# Designing a minibinder against a bacterial cyclase domain

A phenylalanine is the landmark of this site, offering both its ring and its backbone to a partner. It belongs to our target, a bacterial adenylate/guanylate cyclase domain-containing protein. The 64-residue binder slots a strand between target strands and lays two helices alongside. All structures here are computed, and every effect on binding is a calculation rather than an experimental finding.

Target sequence: MGDRAWRELLGRHHALVRRQLVRFRGREIDTAGDGFLASFDGPARAIRCALAITQAVRKLGLEVRAGLHTGECEVLDGKIGGIAVHIGARVAAEAEPGEILVSSTVKDLVAGSGIQFRDRGSATLKGVPGEWRLYAVDREAV

Starting binder: SERITVMVLSLPGERSEDALSELMIPSLERAPEVTRGGPVPRQQLALLEEVRRELRARRARRRR

The landmark is target Phe36. Substituted residues always belong to the binder, and the partners they touch belong to the target.

## The inserted strand and first helix

We begin with Leu9Phe + Pro12Val + Ser16Lys. On the strand, Leu9 sits against Val17, Phe36, Ile53 and Ala66. Beyond it, Pro12 touches Pro97 and Ser16 hydrogen-bonds to Asp34. Taken together, the substitutions appear to strongly disfavor predicted binding. Phe9 adds Val64 and Val12 pairs with the Glu63 backbone, but Lys16 finds no lasting partner and neighboring strand contacts disappear. Crowding by the ring or the missing Asp34 bond may be responsible.

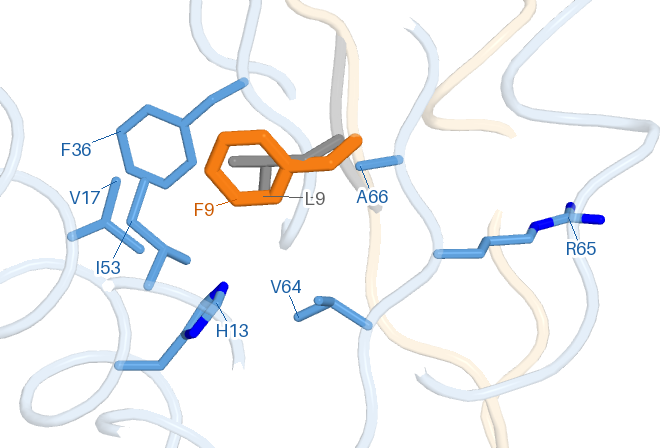
Leu9Phe near target Val17, Phe36 and Ile53, with the old side chain gray, the new one orange and target residues blue. Only one of the repeated predictions is pictured each time, with dashes for its possible hydrogen bonds; the description keeps to bonds found in a majority of the models.

Val6Ala + Val8Ile changes strand residues that touch His69 and Val85, and Gly88, Ala89 and Ala92, respectively. Against the starting design, it likely ties on predicted binding. Ala6 loses side-chain contact with His69, while Ile8 adds Leu37. Both keep their backbone pairing, which may explain the tolerance.

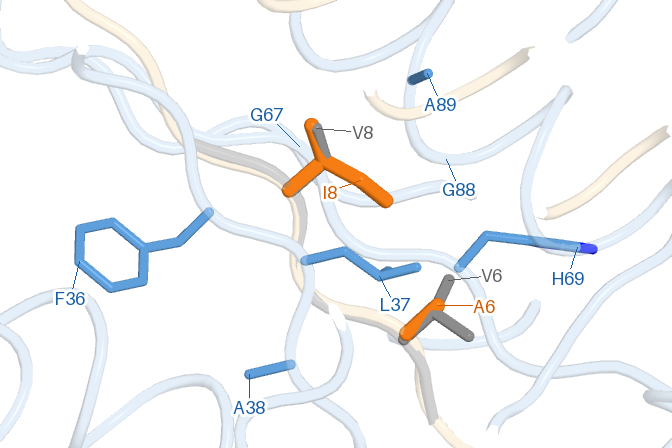
Val6Ala + Val8Ile near target Leu37, His69 and Ala89.

Next comes Leu23Met + Leu28Val + Arg36Lys. In the first helix, Leu23 covers Asp30, Thr31, Ala32, Gly35 and Phe36, and Leu28 grazes Gly82 and His86; loop residue Arg36 has no regular partner. In the model, the set seems to strongly disfavor complex formation. Met23 trades Thr31 and Ala32 for Leu37, Val28 only brushes His86, and binder Arg30 loses its salt bridge. Branched leucine may fit this patch better than flexible methionine.

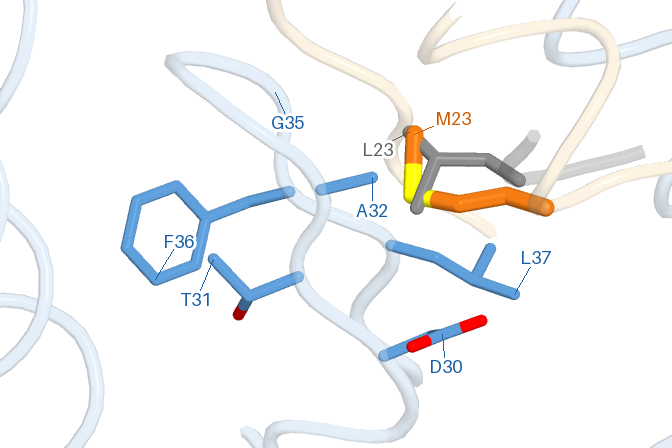
Leu23Met near target Thr31, Ala32 and Phe36.

In Val6Leu + Arg30Leu + Gln44Pro, Val6 starts against His69 and Val85, Arg30 bonds to Asp30 and the Ile80 backbone, and Gln44, in the second helix, skims Gly82 and Ile83. The combination seems inconsequential for predicted binding. Leu6 reaches Leu37, Ser39 and Ala84, Leu30 retains only Lys79, and Pro44 has no steady contact. Added hydrophobic packing may offset the lost polar bonds.

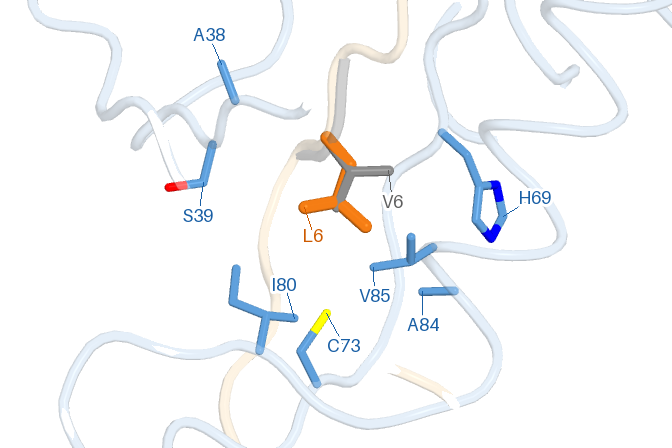
Val6Leu near target Ser39, Ala84 and Val85.

## The two ends of the strand

Ile4Arg + Leu11Phe alters Ile4, which lies against Ser39 and Cys73, and loop residue Leu11, which nestles among Trp6, Asp34, Leu62 and Val64. The predicted outcome for target engagement is an improvement, and both substitutions are carried forward. Arg4 forms a salt bridge with Asp41, and Phe11 extends to Leu10 and His13. Either charge pairing or a larger hydrophobic surface could contribute.

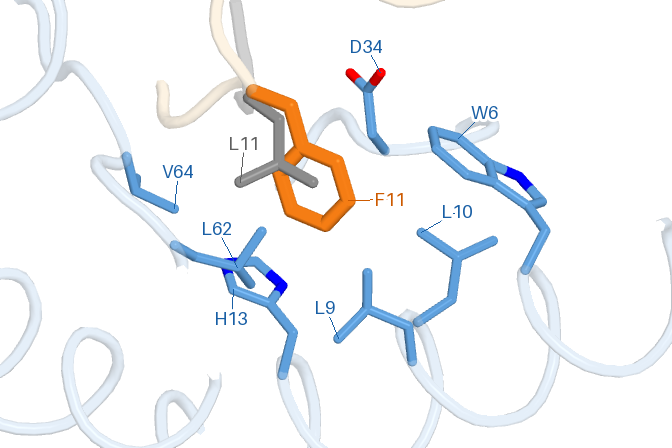
Leu11Phe near target Trp6, Leu10 and His13.

Consider Glu2Asn + Val6Ile + Glu22Ser. Glu2 rests on Val75, Val6 on His69, Ala84 and Val85, and Glu22 just reaches Ala32. As a group, these appear to disfavor predicted binding sharply. Asn2 gives up Val75, Ile6 shifts toward Cys73 and Ile80, and Ser22 remains peripheral. Binder Ser1 and Ser10 lose hydrogen bonds, suggesting a less well seated strand, though the cause is unresolved.

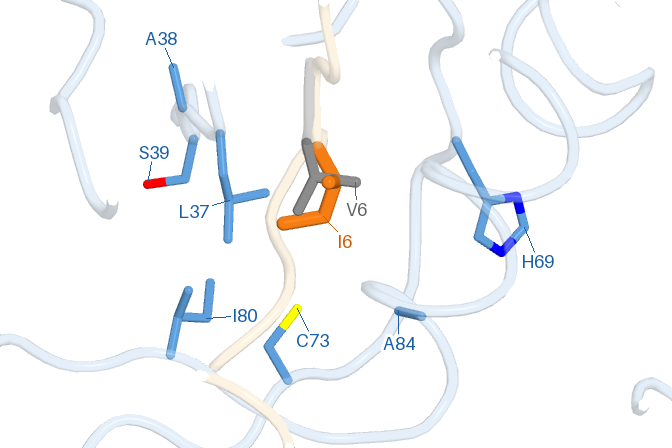
Val6Ile near target His69, Cys73 and Ile80.

## The helices and connecting loops

In Pro26Arg + Pro32Ala + Gln43Arg, first-helix Pro26 grazes Asp30 and Ile80, Pro32 touches Glu74, and Gln43 currently has no stable partner. Against the best design so far, the set likely wins on predicted binding, and all three are kept. Arg26 forms a salt bridge with Asp30 and a hydrogen bond to the Thr31 backbone; Ala32 and Arg43 of the binder make no steady contacts. Charge complementarity plausibly helps, as might removing prolines from a helix.

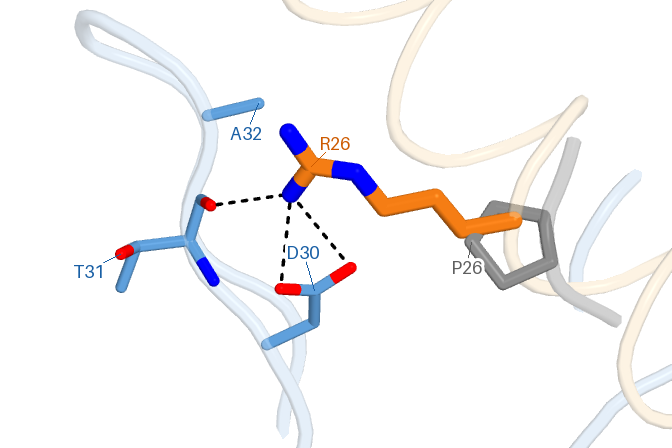
Pro26Arg near target Asp30, Thr31 and Ala32.

Phe11Leu + Gln44Ala revisits the loop, where Phe11 touches Leu10, His13, Asp34, Leu62 and Val64, and trims Gln44 beside Gly82 and Ile83. It seems to leave modelled complex formation about the same. Leu11 exchanges Leu10 and His13 for Trp6 and a backbone bond to Asp34, while Ala44 only brushes Ile83. The pocket apparently accepts either hydrophobic residue.

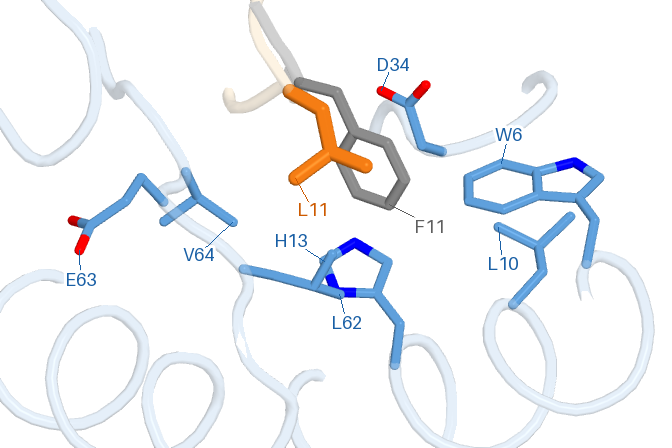
Phe11Leu near target Trp6, Asp34 and Leu62.

Phe11Leu + Glu33Lys + Gly38Ser replaces the same ring, along with helical Glu33, which touches Leu76, and loop residue Gly38, which lacks a partner. This too seems inconsequential for predicted binding. Leu11 holds Asp34, Leu62 and Val64, Lys33 still touches Leu76, and Ser38 stays free. A nonpolar partner probably cares little about the charge at position 33.

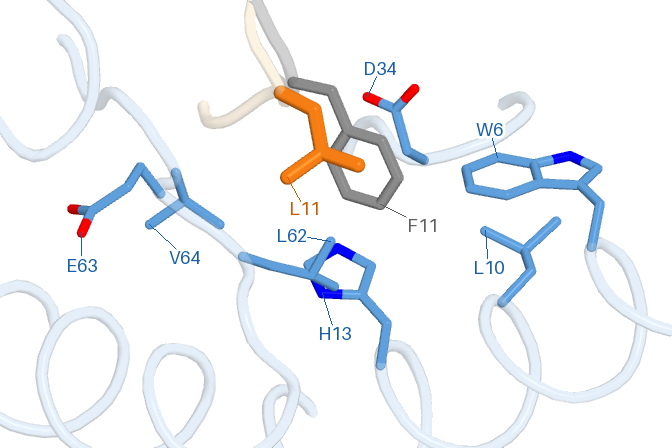
Phe11Leu near target Asp34, Leu62 and Val64.

Phe11Leu + Gly38Ser + Pro41Gly again changes Phe11 in its pocket, now with Gly38 and second-helix Pro41, neither in steady contact. The predicted result is better engagement, making this the best design so far. Leu11 regains Trp6 and the Asp34 backbone bond, Ser38 and Gly41 stay off the target, and binder Arg4 loses its Asp41 bridge. Since the other Phe11Leu designs tie, leucine alone is an unlikely explanation. Gly41 might let the helices settle differently, but its contacts do not explain the gain.

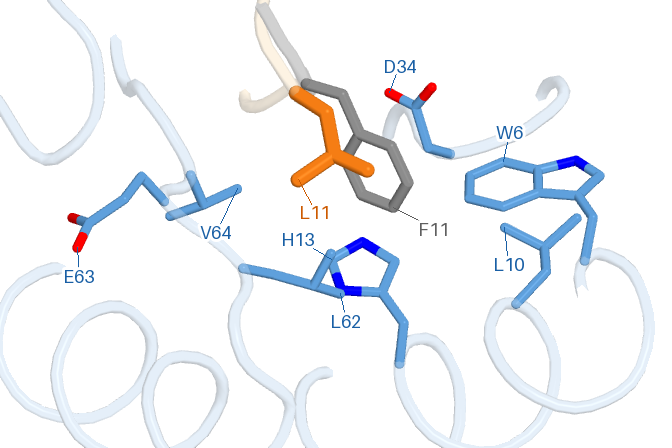
Phe11Leu near target Trp6, His13 and Val64.

## Around target Arg65

Arg15Phe + Glu17Gln changes the start of the first helix, where Arg15 leans on Trp6 and Glu17 forms a salt bridge with Arg65. The pair appears binding-neutral in the model. Phe15 loses Trp6, while Gln17 hydrogen-bonds to Arg65. A neutral polar partner may be enough for this arginine.

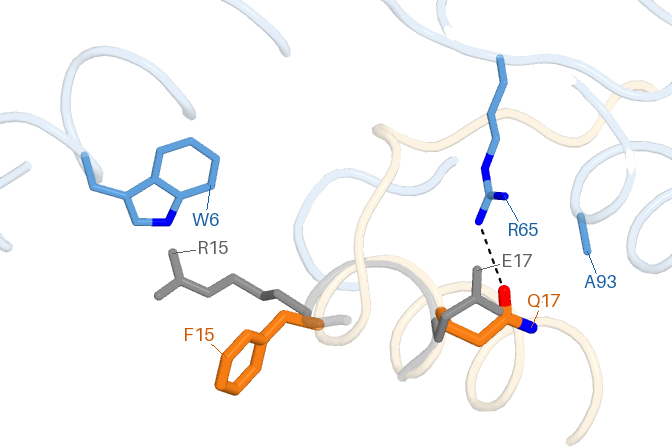
Arg15Phe + Glu17Gln near target Trp6 and Arg65.

In Ser10Ala + Met24Gln + Glu33Arg, Ser10 initially hydrogen-bonds to Arg65, Met24 lies across His86, Ala89 and Arg90, and Glu33 touches Leu76. Against the best design so far, this likely ties on predicted binding. Ala10 keeps only the backbone pairing, Gln24 hydrogen-bonds to His86 and retains Ala89, and Arg33 keeps Leu76. The serine hydroxyl looks dispensable, or its loss is compensated.

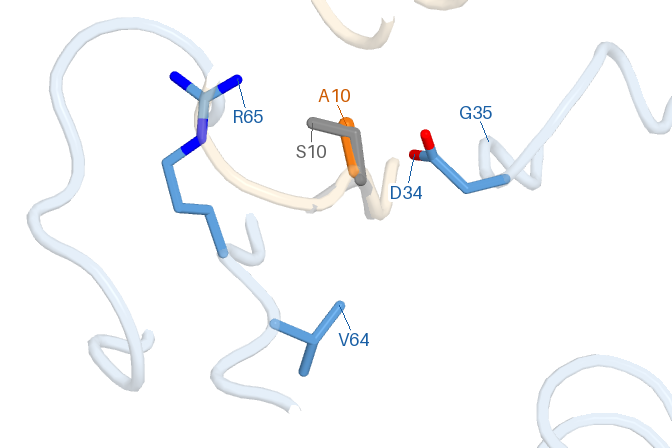
Ser10Ala near target Val64 and Arg65.

## Strand side chains and helix flanks

Glu2Arg + Arg4Tyr + Thr5Val reworks the strand's beginning. Glu2 touches Val75, Arg4 sits near the like-charged Arg27, and Thr5 contacts Pro43 and Ala46 while hydrogen-bonding to Thr70. Modelled complex formation seems essentially unaffected. Arg2 loses Val75, Tyr4 covers Cys73, Val75 and Ile80, and Val5 meets Phe40, Gly42 and Pro43. Backbone pairing survives, and new packing may balance the lost hydroxyl bond.

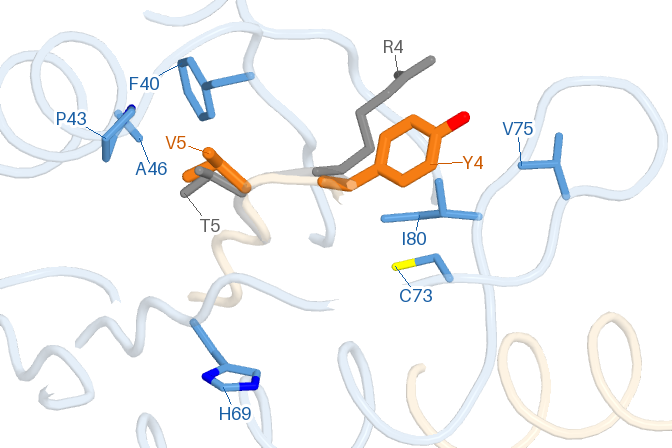
Arg4Tyr + Thr5Val near target Phe40, Pro43 and Val75.

Val8Met + Leu9Val changes Val8, against Gly88, Ala89 and Ala92, and Leu9, in the Phe36 pocket. The pair seems inconsequential for predicted binding. Met8 trades Gly88 for Leu37, and Val9 keeps Ile53 and Val64 but withdraws from Val17, Ala66 and the Phe36 side chain. With backbone bonds intact, the pocket apparently need not be full.

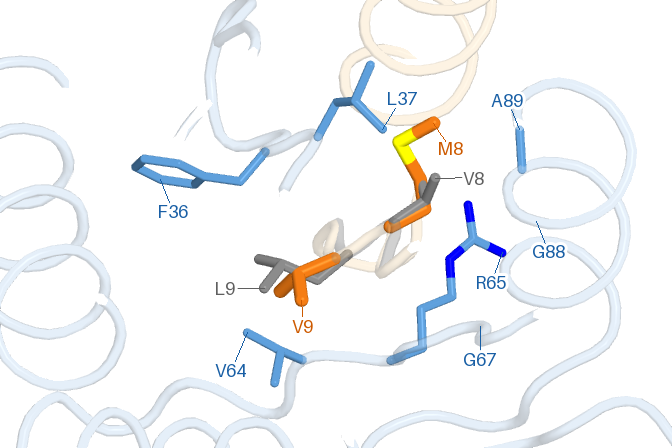
Val8Met + Leu9Val near target Phe36, Leu37 and Ala89.

In Ser1Trp + Leu28His + Val34Tyr, terminal Ser1 hydrogen-bonds to Glu72, while helical Leu28 touches Gly82 and Val34 touches Glu74 and Leu76. The predicted outcome for engagement is a loss. Trp1 merely rests on Glu72, His28 bonds to His86, and Tyr34 adds Val75. Binder Ser27 loses its backbone bond to Gly82, so the rings may displace the helix.

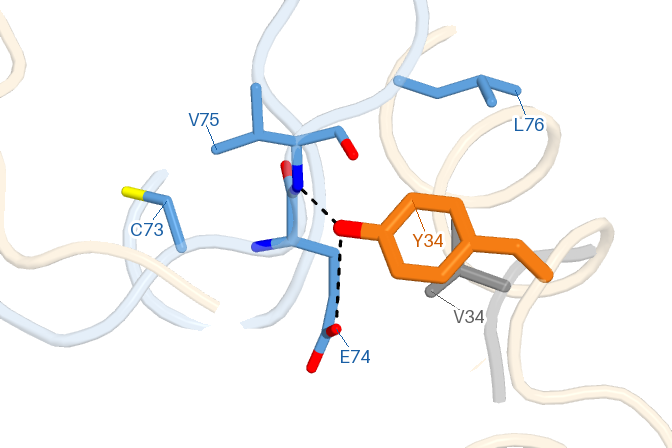
Val34Tyr near target Glu74, Val75 and Leu76.

Thr5Val + Leu9Ala removes the hydroxyl that bonds to Thr70 and shortens the leucine in the Phe36 pocket. Taken as a pair, they appear binding-neutral in the model. Val5 again meets Phe40, Gly42 and Pro43, and Ala9 retains Phe36 and Ala66. Binder Met7 picks up Phe36 and Cys49, perhaps compensating for the smaller neighbor.

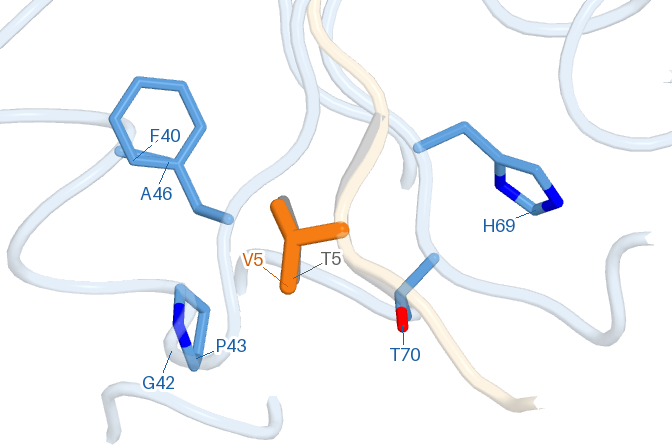
Thr5Val near target Phe40, Pro43 and Thr70.

Leu20Tyr + Glu22Gln + Arg30Ile alters the first helix. Leu20 touches Ala93, Glu22 grazes Ala32, and Arg30 bonds to Asp30 and the Ile80 backbone beside Leu76 and Lys79. Against the best design so far, it likely loses on predicted binding. Tyr20 adds Arg65 and Ala92, Gln22 settles on Ala32, and Ile30 makes only packing contacts, with Lys79 and Ile80. The earlier design containing Arg30Leu ties, so the lost bridge is not a sufficient general explanation. Tyr20 may interfere at Arg65, which loses its side-chain bond with binder Ser10.

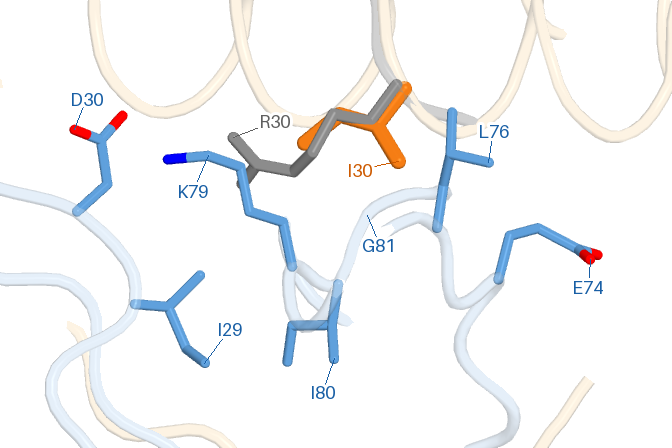
Arg30Ile near target Asp30, Lys79 and Ile80.

## What this target wants

The best design overall carries Ile4Arg + Pro26Arg + Pro32Ala + Gly38Ser + Pro41Gly + Gln43Arg, with leucine restored at position 11. Its interface is confidently modelled, and its predicted binding is far better than the starting design's.

Final binder: SERRTVMVLSLPGERSEDALSELMIRSLERAAEVTRGSPVGRRQLALLEEVRRELRARRARRRR

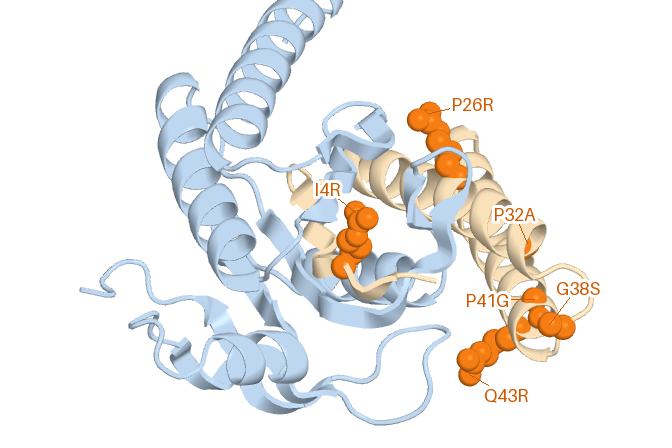
The final complex, with the target pale blue, the binder pale orange and side chains that differ from the start as orange spheres.

The predictions favor a strand whose backbone, at binder positions 2 and 4 through 10, pairs with target strands on both sides. Its core side chains are aliphatic: Val6, Met7, Val8 and Leu9, with smaller residues tolerated at 6 and 9. Position 11 accepts leucine or phenylalanine.

Along the first helix, they favor serine at 16 for target Asp34, leucine at 23 beside target Phe36, and arginine at 26, supported by Arg30, facing target Asp30. Positions 4, 17, 24 and 33 allow varied chemistry.

They discourage the combinations that place rings at 9, at 20, or at 1, 28 and 34, and those containing Met23 or Asn2 with Ile6. Because every design changes several residues, these warnings apply to the combinations, and each single substitution remains a hypothesis.